A tyrosine in a loop offers a broad aromatic surface at this site on the target, a DUF4258 domain-containing protein from Fibrobacteraceae. The binder is a nanobody, and both chains are numbered sequentially. All structures and outcomes here are computed, and none is measured in the lab.

Target: MNIRISDHAKQHMASCSITEQEVRDLFDEKIPVVKAYQSKEYEDCIEILAEISGKYCKIVYSYITNTVTTAFKLRKNQWLKLTK

Starting nanobody: QVQLVETGGGLVQAGGSLRLSCAASGNISGANRLGWYRQAPGKQRELVAAIFLFEVLVYADSVQGRFTISRDNAKNAVYLQMNSLTPEDTAVYFCNALLKSVNPGTTYYDYWGQGTQVTVSS

Computed backbone of the complex, before any changes:
Amino acid sequence: MNIRISDHAKQHMASCSITEQEVRDLFDEKIPVVKAYQSKEYEDCIEILAEISGKYCKIVYSYITNTVTTAFKLRKNQWLKLTK
Amino acid sequence: QVQLVETGGGLVQAGGSLRLSCAASGNISGANRLGWYRQAPGKQRELVAAIFLFEVLVYADSVQGRFTISRDNAKNAVYLQMNSLTPEDTAVYFCNALLKSVNPGTTYYDYWGQGTQVTVSS
């Protein structure tokens, strides 16, 4: 899938050691998605939860612009609450 | 290239139910967005319900809990079950599929049905 990744998302990904290729691999189904759902927090987005290189990650994707708008690492307790 | 045909619209009393069906002439199993929009007279077309990548179901706030989207990949079809209808649900309902072009360097193409009228009387 040919997604866009915003500059904001790239900054957060860099600070969390999440690579652009890892995010693209997620959308190409090379990395398993643990859970995905319509976002209540981000308008016109879905939130995607995945474990990427040992990190618990949330990826926010706008289906209007075909863009990953942010991505960041979650703490383990946040991950457990969201994936239950 | 893909044709979408809606059926199941009609006139229904408030509180009633309808089930819309959309049959596709081509394979829609790989669609990035597959679902339903509606347009009432004098209003903008709005998203009602859709199935997005990773099988994420998305609903407009106004229909959450009353409408259910589903699909049958073997029949190349998508459905909208509409319950607890109100006159505010009166609109033309359009089937929509967002498919990736097979061409290199590719864009996505939106395919739209012709629409089916849903009228909810008080």
């Amino acid at each position: 899938m040919n997604i866009r990744i915003s500059d904001h998302a790239k900054q957060h990904m860099a600070s969390c050691s999440i690579t652009e290729q890892e995010v693209r691999d997620l959308f190409d189904e090379k990395i398993p998605v643990v859970k995905a759902y319509q976002s209540k927090e981000y308008e016109d987005c879905i939130e995607i939860l995945a474990e990427i290189s040992g990190k618990y990650c949330k990826i926010v994707y706008s289906y209007i612009t075909n863009t990953v708008t942010t991505a960041f690492k979650l703490r383990k307790n946040q991950w457990l609450k969201l994936t239950k | 290239q893909v044709q979408l045909v809606e059926t199941g619209g009609g006139l229904v009393q408030a509180g009633g139910s309808l089930r819309l069906s959309c049959a596709a002439s081509g394979n829609i199993s790989g669609a990035n967005r597959l679902g339903w929009y509606r347009q009432a007279p004098g209003k903008q077309r709005e998203l009602v319900a859709a199935i997005f990548l990773f099988e994420v179901l998305v609903y407009a706030d106004s229909v959450q809990g009353r409408f259910t989207i589903s699909r049958d990949n073997a029949k190349n079809a998508v459905y909208l079950q509409m319950n607890s209808l109100t006159p505010e649900d009166t609109a033309v309902y359009f089937c929509n599929a967002l498919l990736k072009s097979v061409n290199p360097g590719t864009t996505y193409y939106d395919y739209w049905g012709q629409g089916t009228q849903v009228t909810v009387s008080s």

The nanobody starts out touching the target mainly through CDR2, with CDR1 and CDR3 reaching the target's Met1. Each step makes swaps in the reference, the best nanobody so far, and is compared with it.

## Step 1

Do Phe54 to Met, Lys100 to Leu and Tyr108 to Ile weaken or strengthen binding?

Prediction: They weaken it greatly. In CDR2, Phe54 lies against the target's Phe27, Val33, Ala36 and Ile48, while Met54 reaches only Met1 and Phe27 in a shifted pose. In CDR3, Leu100 finds target Ile64, but Ile108 gives up Met1. Leaving the hydrophobic patch may be costly, though the swaps are not separated.

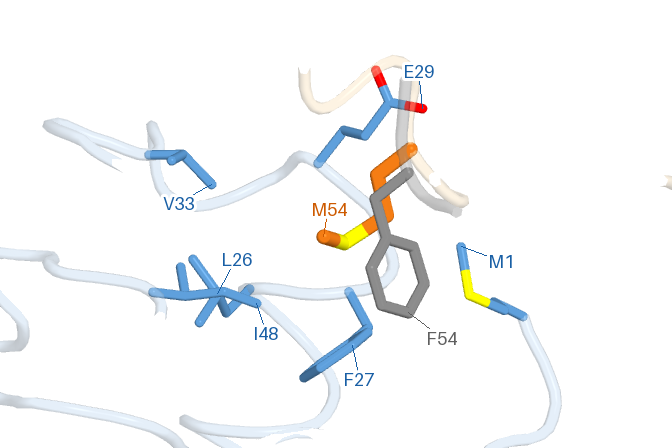
Phe54 to Met near target Met1, Phe27 and Val33, with the old binder overlaid on the new pose: old side chain gray, new orange, target residues blue. These views use one predicted model apiece and draw its polar contacts as dashes; the discussion ignores those that don't recur across predictions.

## Step 2

Will the target be bound less tightly after Phe54 to Ile, Val58 to Gln and Lys100 to Tyr?

Prediction: Yes, far less tightly. No reliable pose emerges. The swaps remove the ring at 54 and put a polar amide where CDR2's Val58 meets target Gln38 and Tyr63, and either could matter.

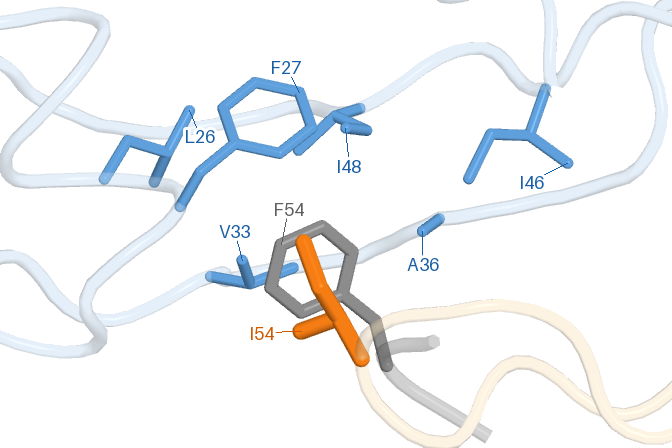
Phe54 to Ile, with target Phe27, Val33, Ala36 and Ile48.

## Step 3

Is the variant with Asn32 to Ser and Thr107 to Tyr better, worse or tied?

Prediction: Better, and it becomes the reference. CDR1's Ser32 touches target Met1 as Asn32 did, and position 107 in CDR3 still has no steady partner. Elsewhere, Leu53 reaches target Glu29 and Tyr108 hydrogen-bonds to Asp28, while Phe54 loses Phe27. The benefit may be indirect.

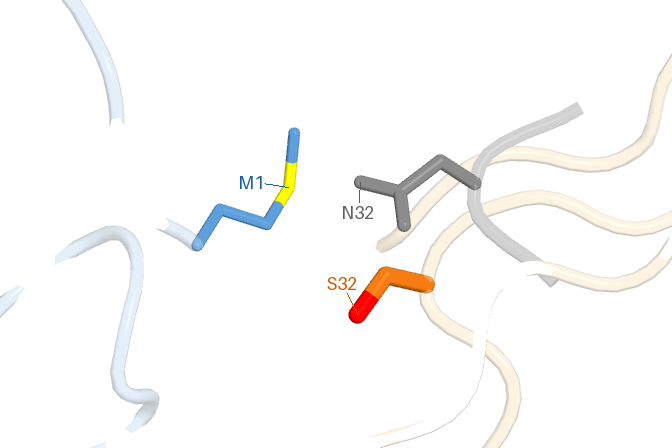
Asn32 to Ser, with target Met1.

## Step 4

True or false: would Phe52 to Val, Leu53 to Phe and Val58 to Gly favor binding?

Prediction: False; these CDR2 swaps disfavor it. Val52 keeps the target's Ile46 and Tyr63, and Phe53 trades Met1 and Glu29 for Ile3 and Tyr61. Gly58, with no side chain, loses Ile46 and only grazes Gln38 and Tyr63, a plausible source of the loss.

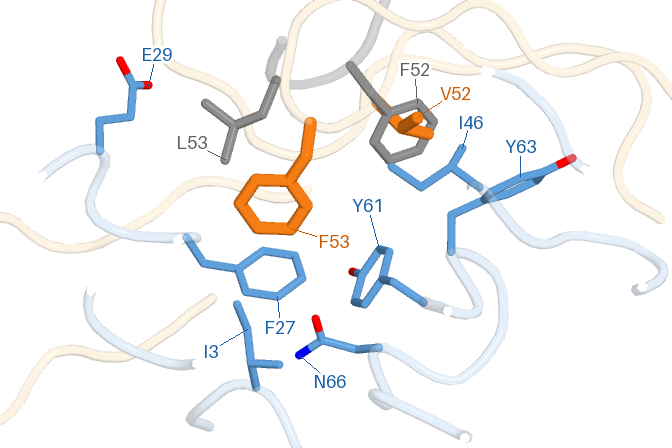
Leu53 to Phe and Phe52 to Val, with target Ile3, Phe27, Ile46, Tyr61 and Tyr63.

## Step 5

Would Phe52 to Leu improve on the reference?

Prediction: Yes, and it is carried forward. Leucine keeps the target's Ile46 and Tyr63 with less bulk. The pose shifts, giving up a few contacts, but the nanobody's Arg33 now hydrogen-bonds to the backbone of Tyr63 and its Leu98 meets target Asn66. The smaller side chain may let the nanobody settle against this loop.

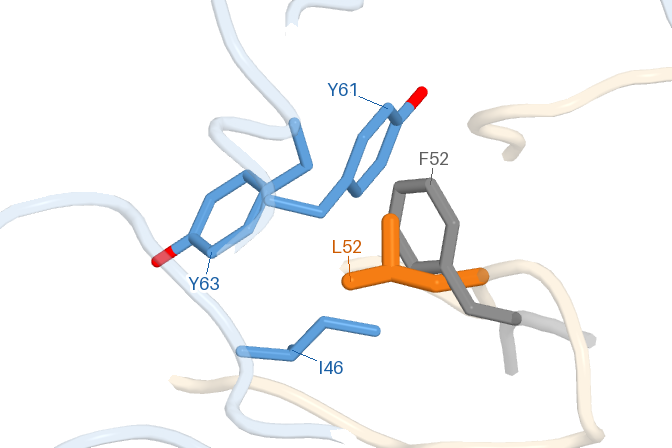
Phe52 to Leu, with target Ile46, Tyr61 and Tyr63.

## Step 6

Do Leu52 to Tyr and Phe54 to Leu weaken or strengthen binding?

Prediction: They weaken it sharply. Tyr52 adds a hydrogen bond to target Gln38, but the pose moves and Arg33 loses its bond to Tyr63. Leu54, like Met54 earlier, leaves the target's Val33, Ala36 and Ile48 for Met1, keeping only Phe27. The new bond apparently cannot offset these losses.

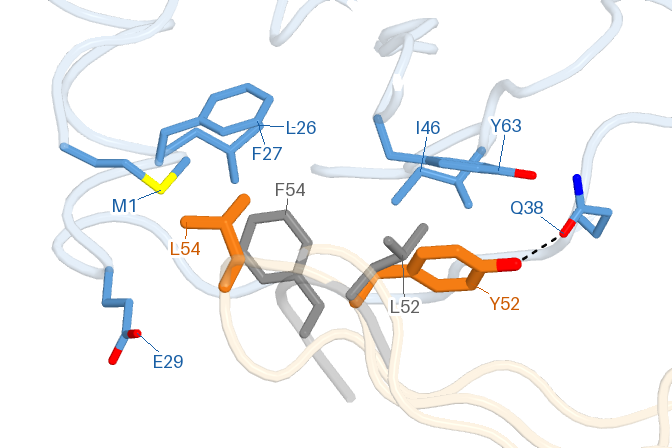
Phe54 to Leu and Leu52 to Tyr, with target Met1, Phe27, Gln38 and Tyr63.

## Step 7

Will the target be held less tightly after Leu52 to Met and Phe54 to Leu?

Prediction: Yes, much less, with no dependable pose. Both side chains stay hydrophobic, so greasiness alone seems insufficient. Leu54 is shared with the previous step, which casts suspicion on it without clearing Met52.

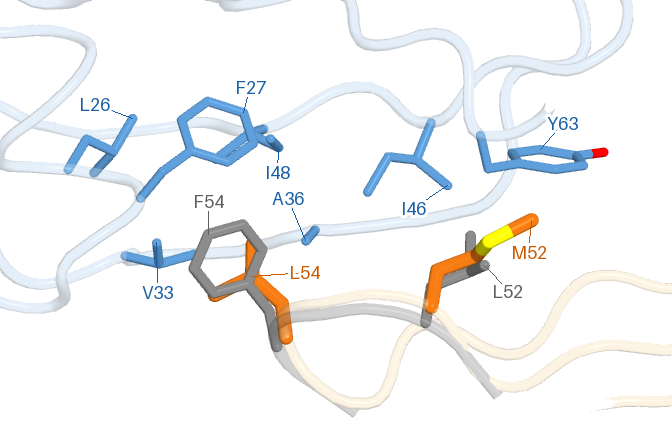
Phe54 to Leu and Leu52 to Met, overlaid on the earlier pose, with target Phe27, Ile48 and Tyr63.

## Step 8

How do Val56 to Thr, Leu98 to Phe and Tyr107 to Leu rate: better, worse or tied?

Prediction: Tied, so the reference stays. Threonine has valine's branched shape and keeps CDR2's contacts with target Ala36, Tyr37 and Ile46. In CDR3, Phe98 still meets target Asn66, while Leu107 only brushes Asn2, which Tyr107 rests against in the reference.

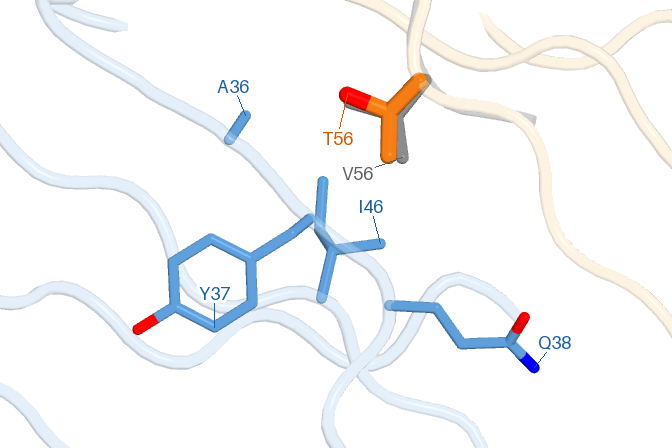
Val56 to Thr, with target Ala36, Tyr37 and Ile46.

## Step 9

True or false: would Val56 to Trp favor binding?

Prediction: False; it strongly disfavors binding, and no trustworthy pose remains. This swap stands alone. Valine sits against the target's strand residues Ala36, Tyr37 and Ile46, where a double ring probably has no room.

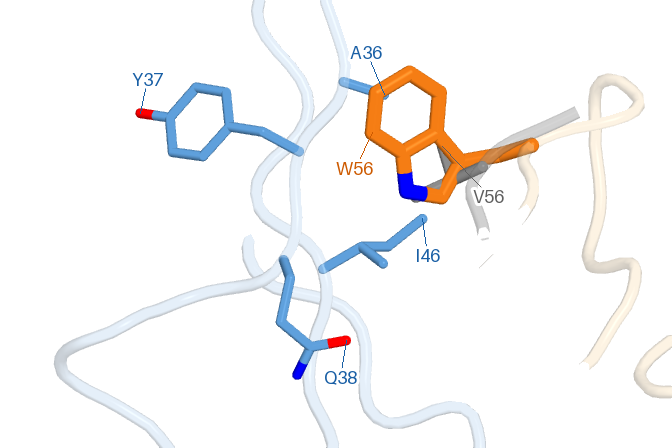
Val56 to Trp, with target Ala36, Tyr37 and Ile46.

## Step 10

Would Ser32 to Thr and Val56 to Tyr improve the nanobody?

Prediction: No, they are a large setback. Position 32 makes only glancing contact either way. Tyr56 keeps valine's partners and hydrogen-bonds to the backbone of target Gln38, but the nanobody's Val58 and Tyr59 lose their contacts with that residue. The ring seems to displace its neighbors, again suggesting limited space.

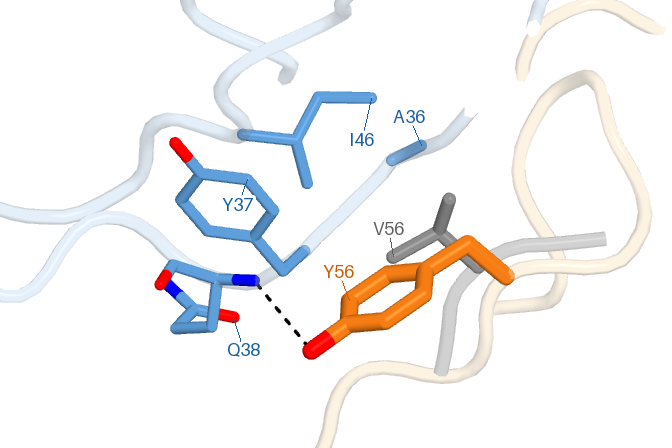
Val56 to Tyr, with target Ala36, Tyr37, Gln38 and Ile46.

## Step 11

Do Leu52 to Asp and Val58 to Thr weaken or strengthen binding?

Prediction: They weaken it severely, leaving no credible pose. Both original residues lie against the target's Tyr63. Burying a negative charge beside that ring and Ile46 is probably costly, though Thr58 may contribute.

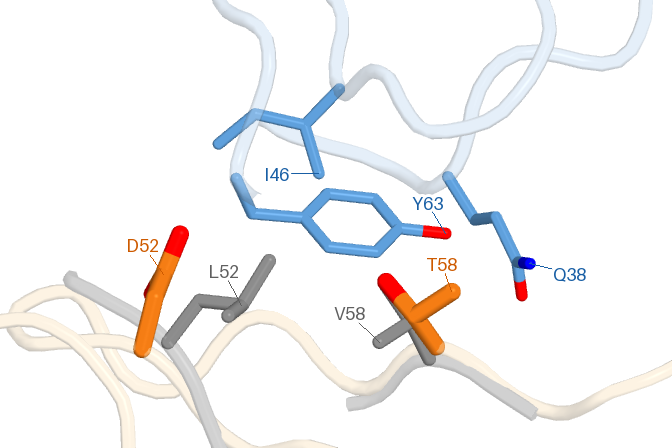
Val58 to Thr and Leu52 to Asp, overlaid on the earlier pose, with target Gln38, Ile46 and Tyr63.

## Step 12

Will binding loosen after Lys100 to Asn and Tyr107 to Asp?

Prediction: No, it is about as tight, and the reference stays. Position 100 trades target Asn2 for Met1 and a hydrogen bond to Asn66, while Asp107 only skims Asn2. This part of CDR3 appears tolerant even of changes in charge.

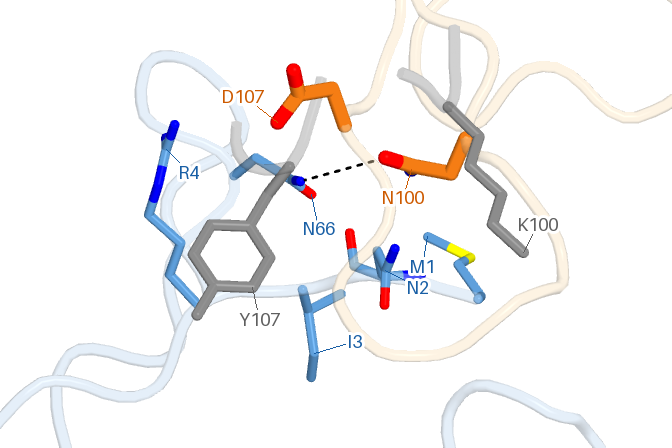
Lys100 to Asn and Tyr107 to Asp, with target Met1, Asn2 and Asn66.

## Step 13

Is the variant with Phe54 to Tyr, Tyr59 to Asn and Lys100 to Ile better, worse or tied?

Prediction: Far worse. Tyr54 exchanges target Phe27 for Ile46, and its hydroxyl may suit this nonpolar patch poorly. Asn59 loses the backbone hydrogen bond to target Gln38. Ile100 adds target Met1 and Asn66, as Leu98 loses Asn66. No single swap can be blamed.

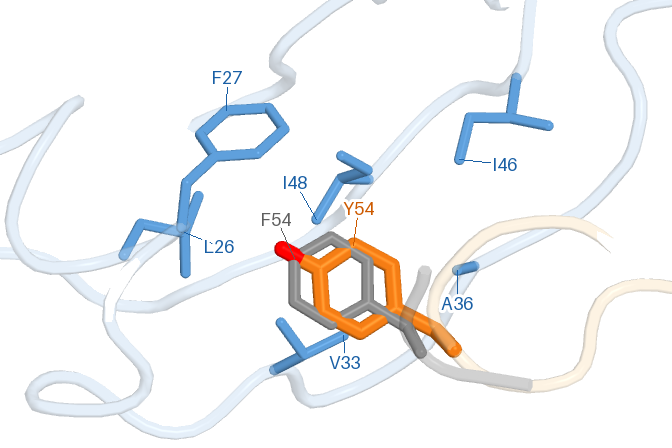
Phe54 to Tyr, with target Phe27, Val33, Ala36, Ile46 and Ile48.

## Step 14

True or false: would Val58 to Asp favor binding?

Prediction: False; it disfavors binding. Aspartate hydrogen-bonds to the target's Gln38 but leaves Tyr63. The pose shifts, and although Ser32 picks up Tyr63, both Arg33 and Tyr59 lose their hydrogen bonds to the target backbone. Nonpolar contact seems more useful here than the added bond.

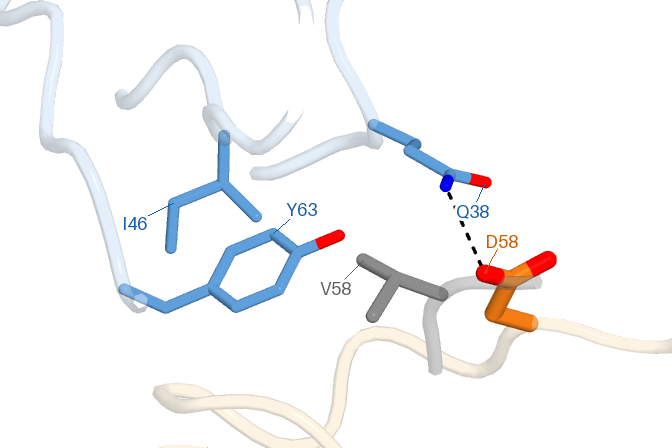
Val58 to Asp, with target Gln38, Ile46 and Tyr63.

## Step 15

Would Tyr107 to Arg improve on the reference?

Prediction: No, it is a sideways move and is not kept. Arginine gives up target Asn2 and finds no lasting partner, so that contact appears dispensable.

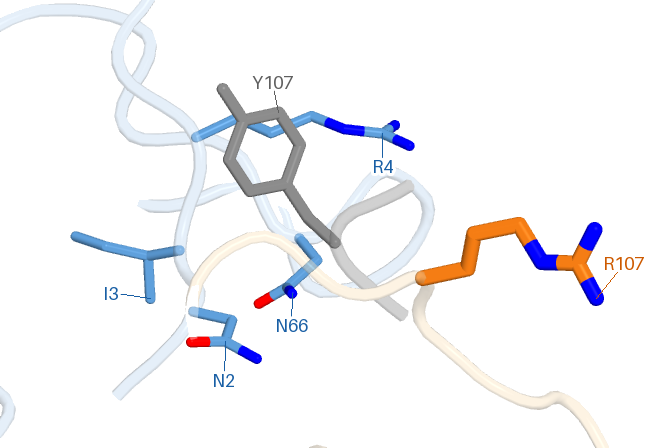
Tyr107 to Arg, with target Asn2, Arg4 and Asn66.

## Step 16

Do Leu52 to Asp, Val58 to Thr and Leu99 to Ile weaken or strengthen binding?

Prediction: They weaken it greatly, and the pose is again uncertain. CDR3's Leu99 has no steady target contact, and changing it does not rescue the pair from step 11.

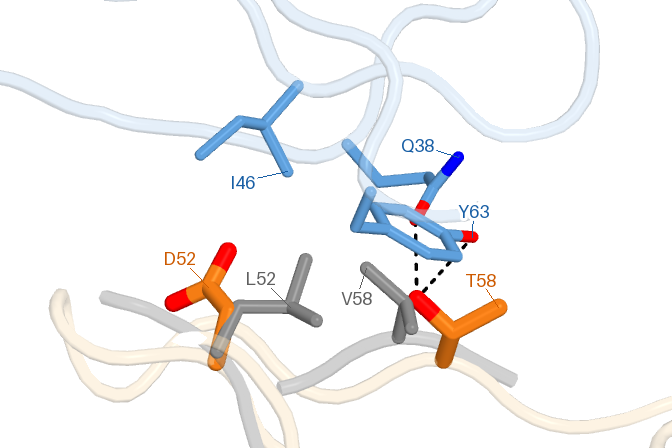
Val58 to Thr and Leu52 to Asp, with target Gln38, Ile46 and Tyr63.

## Step 17

Will the target be bound less tightly after Leu53 to Pro?

Prediction: No, about equally, so the reference stays. Proline keeps target Met1 and trades Phe27 for Tyr61, while Tyr59 loses its backbone bond to Gln38. Neither leucine nor that bond seems essential.

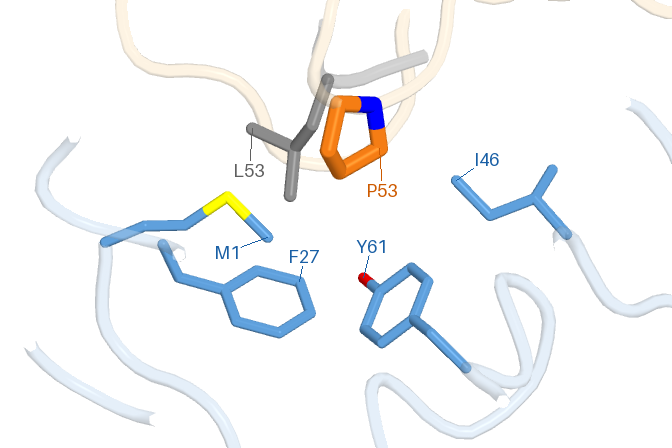
Leu53 to Pro, with target Met1, Phe27 and Tyr61.

## Step 18

How do Leu52 to Thr, Leu53 to Arg and Thr106 to Gly rate: better, worse or tied?

Prediction: Far better, and all three are kept. Thr52 releases target Ile46 but holds Tyr63. Arg53 leaves Met1, lies against the target's Phe27 and Tyr61, and hydrogen-bonds to the Phe27 backbone. Its long side chain can cover aromatic surface while its tip reaches a carbonyl. Position 106 in CDR3 hardly touches target Asn2 before or after. Arg53 is an appealing explanation, but the credit belongs to the set.

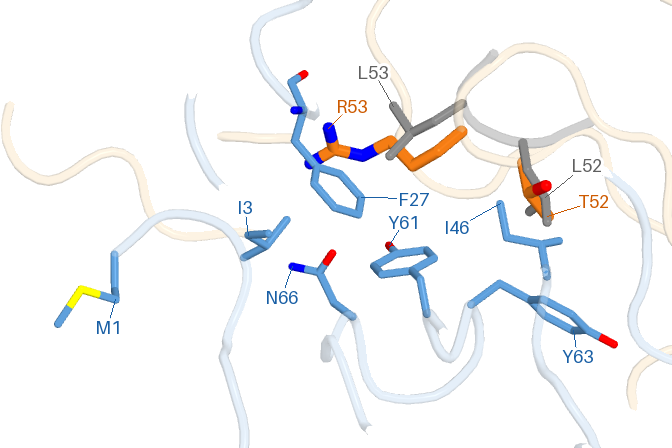
Leu53 to Arg and Leu52 to Thr, with target Phe27, Ile46, Tyr61 and Tyr63.

## What the target wants

The best design overall comes from step 18. It carries Ser32, Thr52, Arg53, Gly106 and Tyr107, and is predicted to bind far better than the start, with a confidently modelled interface.

Final nanobody: QVQLVETGGGLVQAGGSLRLSCAASGNISGASRLGWYRQAPGKQRELVAAITRFEVLVYADSVQGRFTISRDNAKNAVYLQMNSLTPEDTAVYFCNALLKSVNPGGYYYDYWGQGTQVTVSS

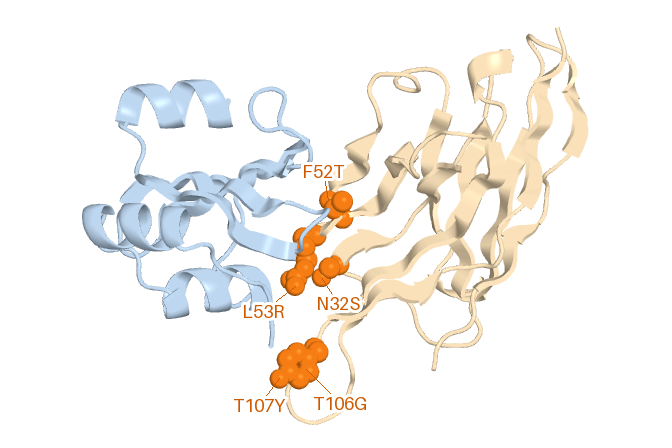
The final complex, with the target pale blue, the binder pale orange and side chains that differ from the start as orange spheres.

The predictions favor an interface carried by CDR2. They favor phenylalanine at 54 against the target's Phe27, Val33 and Ile48: every variant replacing it fares far worse, though always alongside other swaps. Position 56 suits a small branched residue against target Ala36, Tyr37 and Ile46, and 58 suits valine against Gln38 and Tyr63. At 52, leucine beats phenylalanine, and the best design pairs threonine there with arginine at 53.

Around this core, the nanobody's Arg33 bonds to the backbone of target Tyr63 and Ile64, and its framework Leu47 rests on both. CDR3 positions 100 and 107 appear more permissive. The predictions argue against large rings at 56, aspartate at 58 and probably at 52, and new hydrogen bonds that come at the cost of existing packing.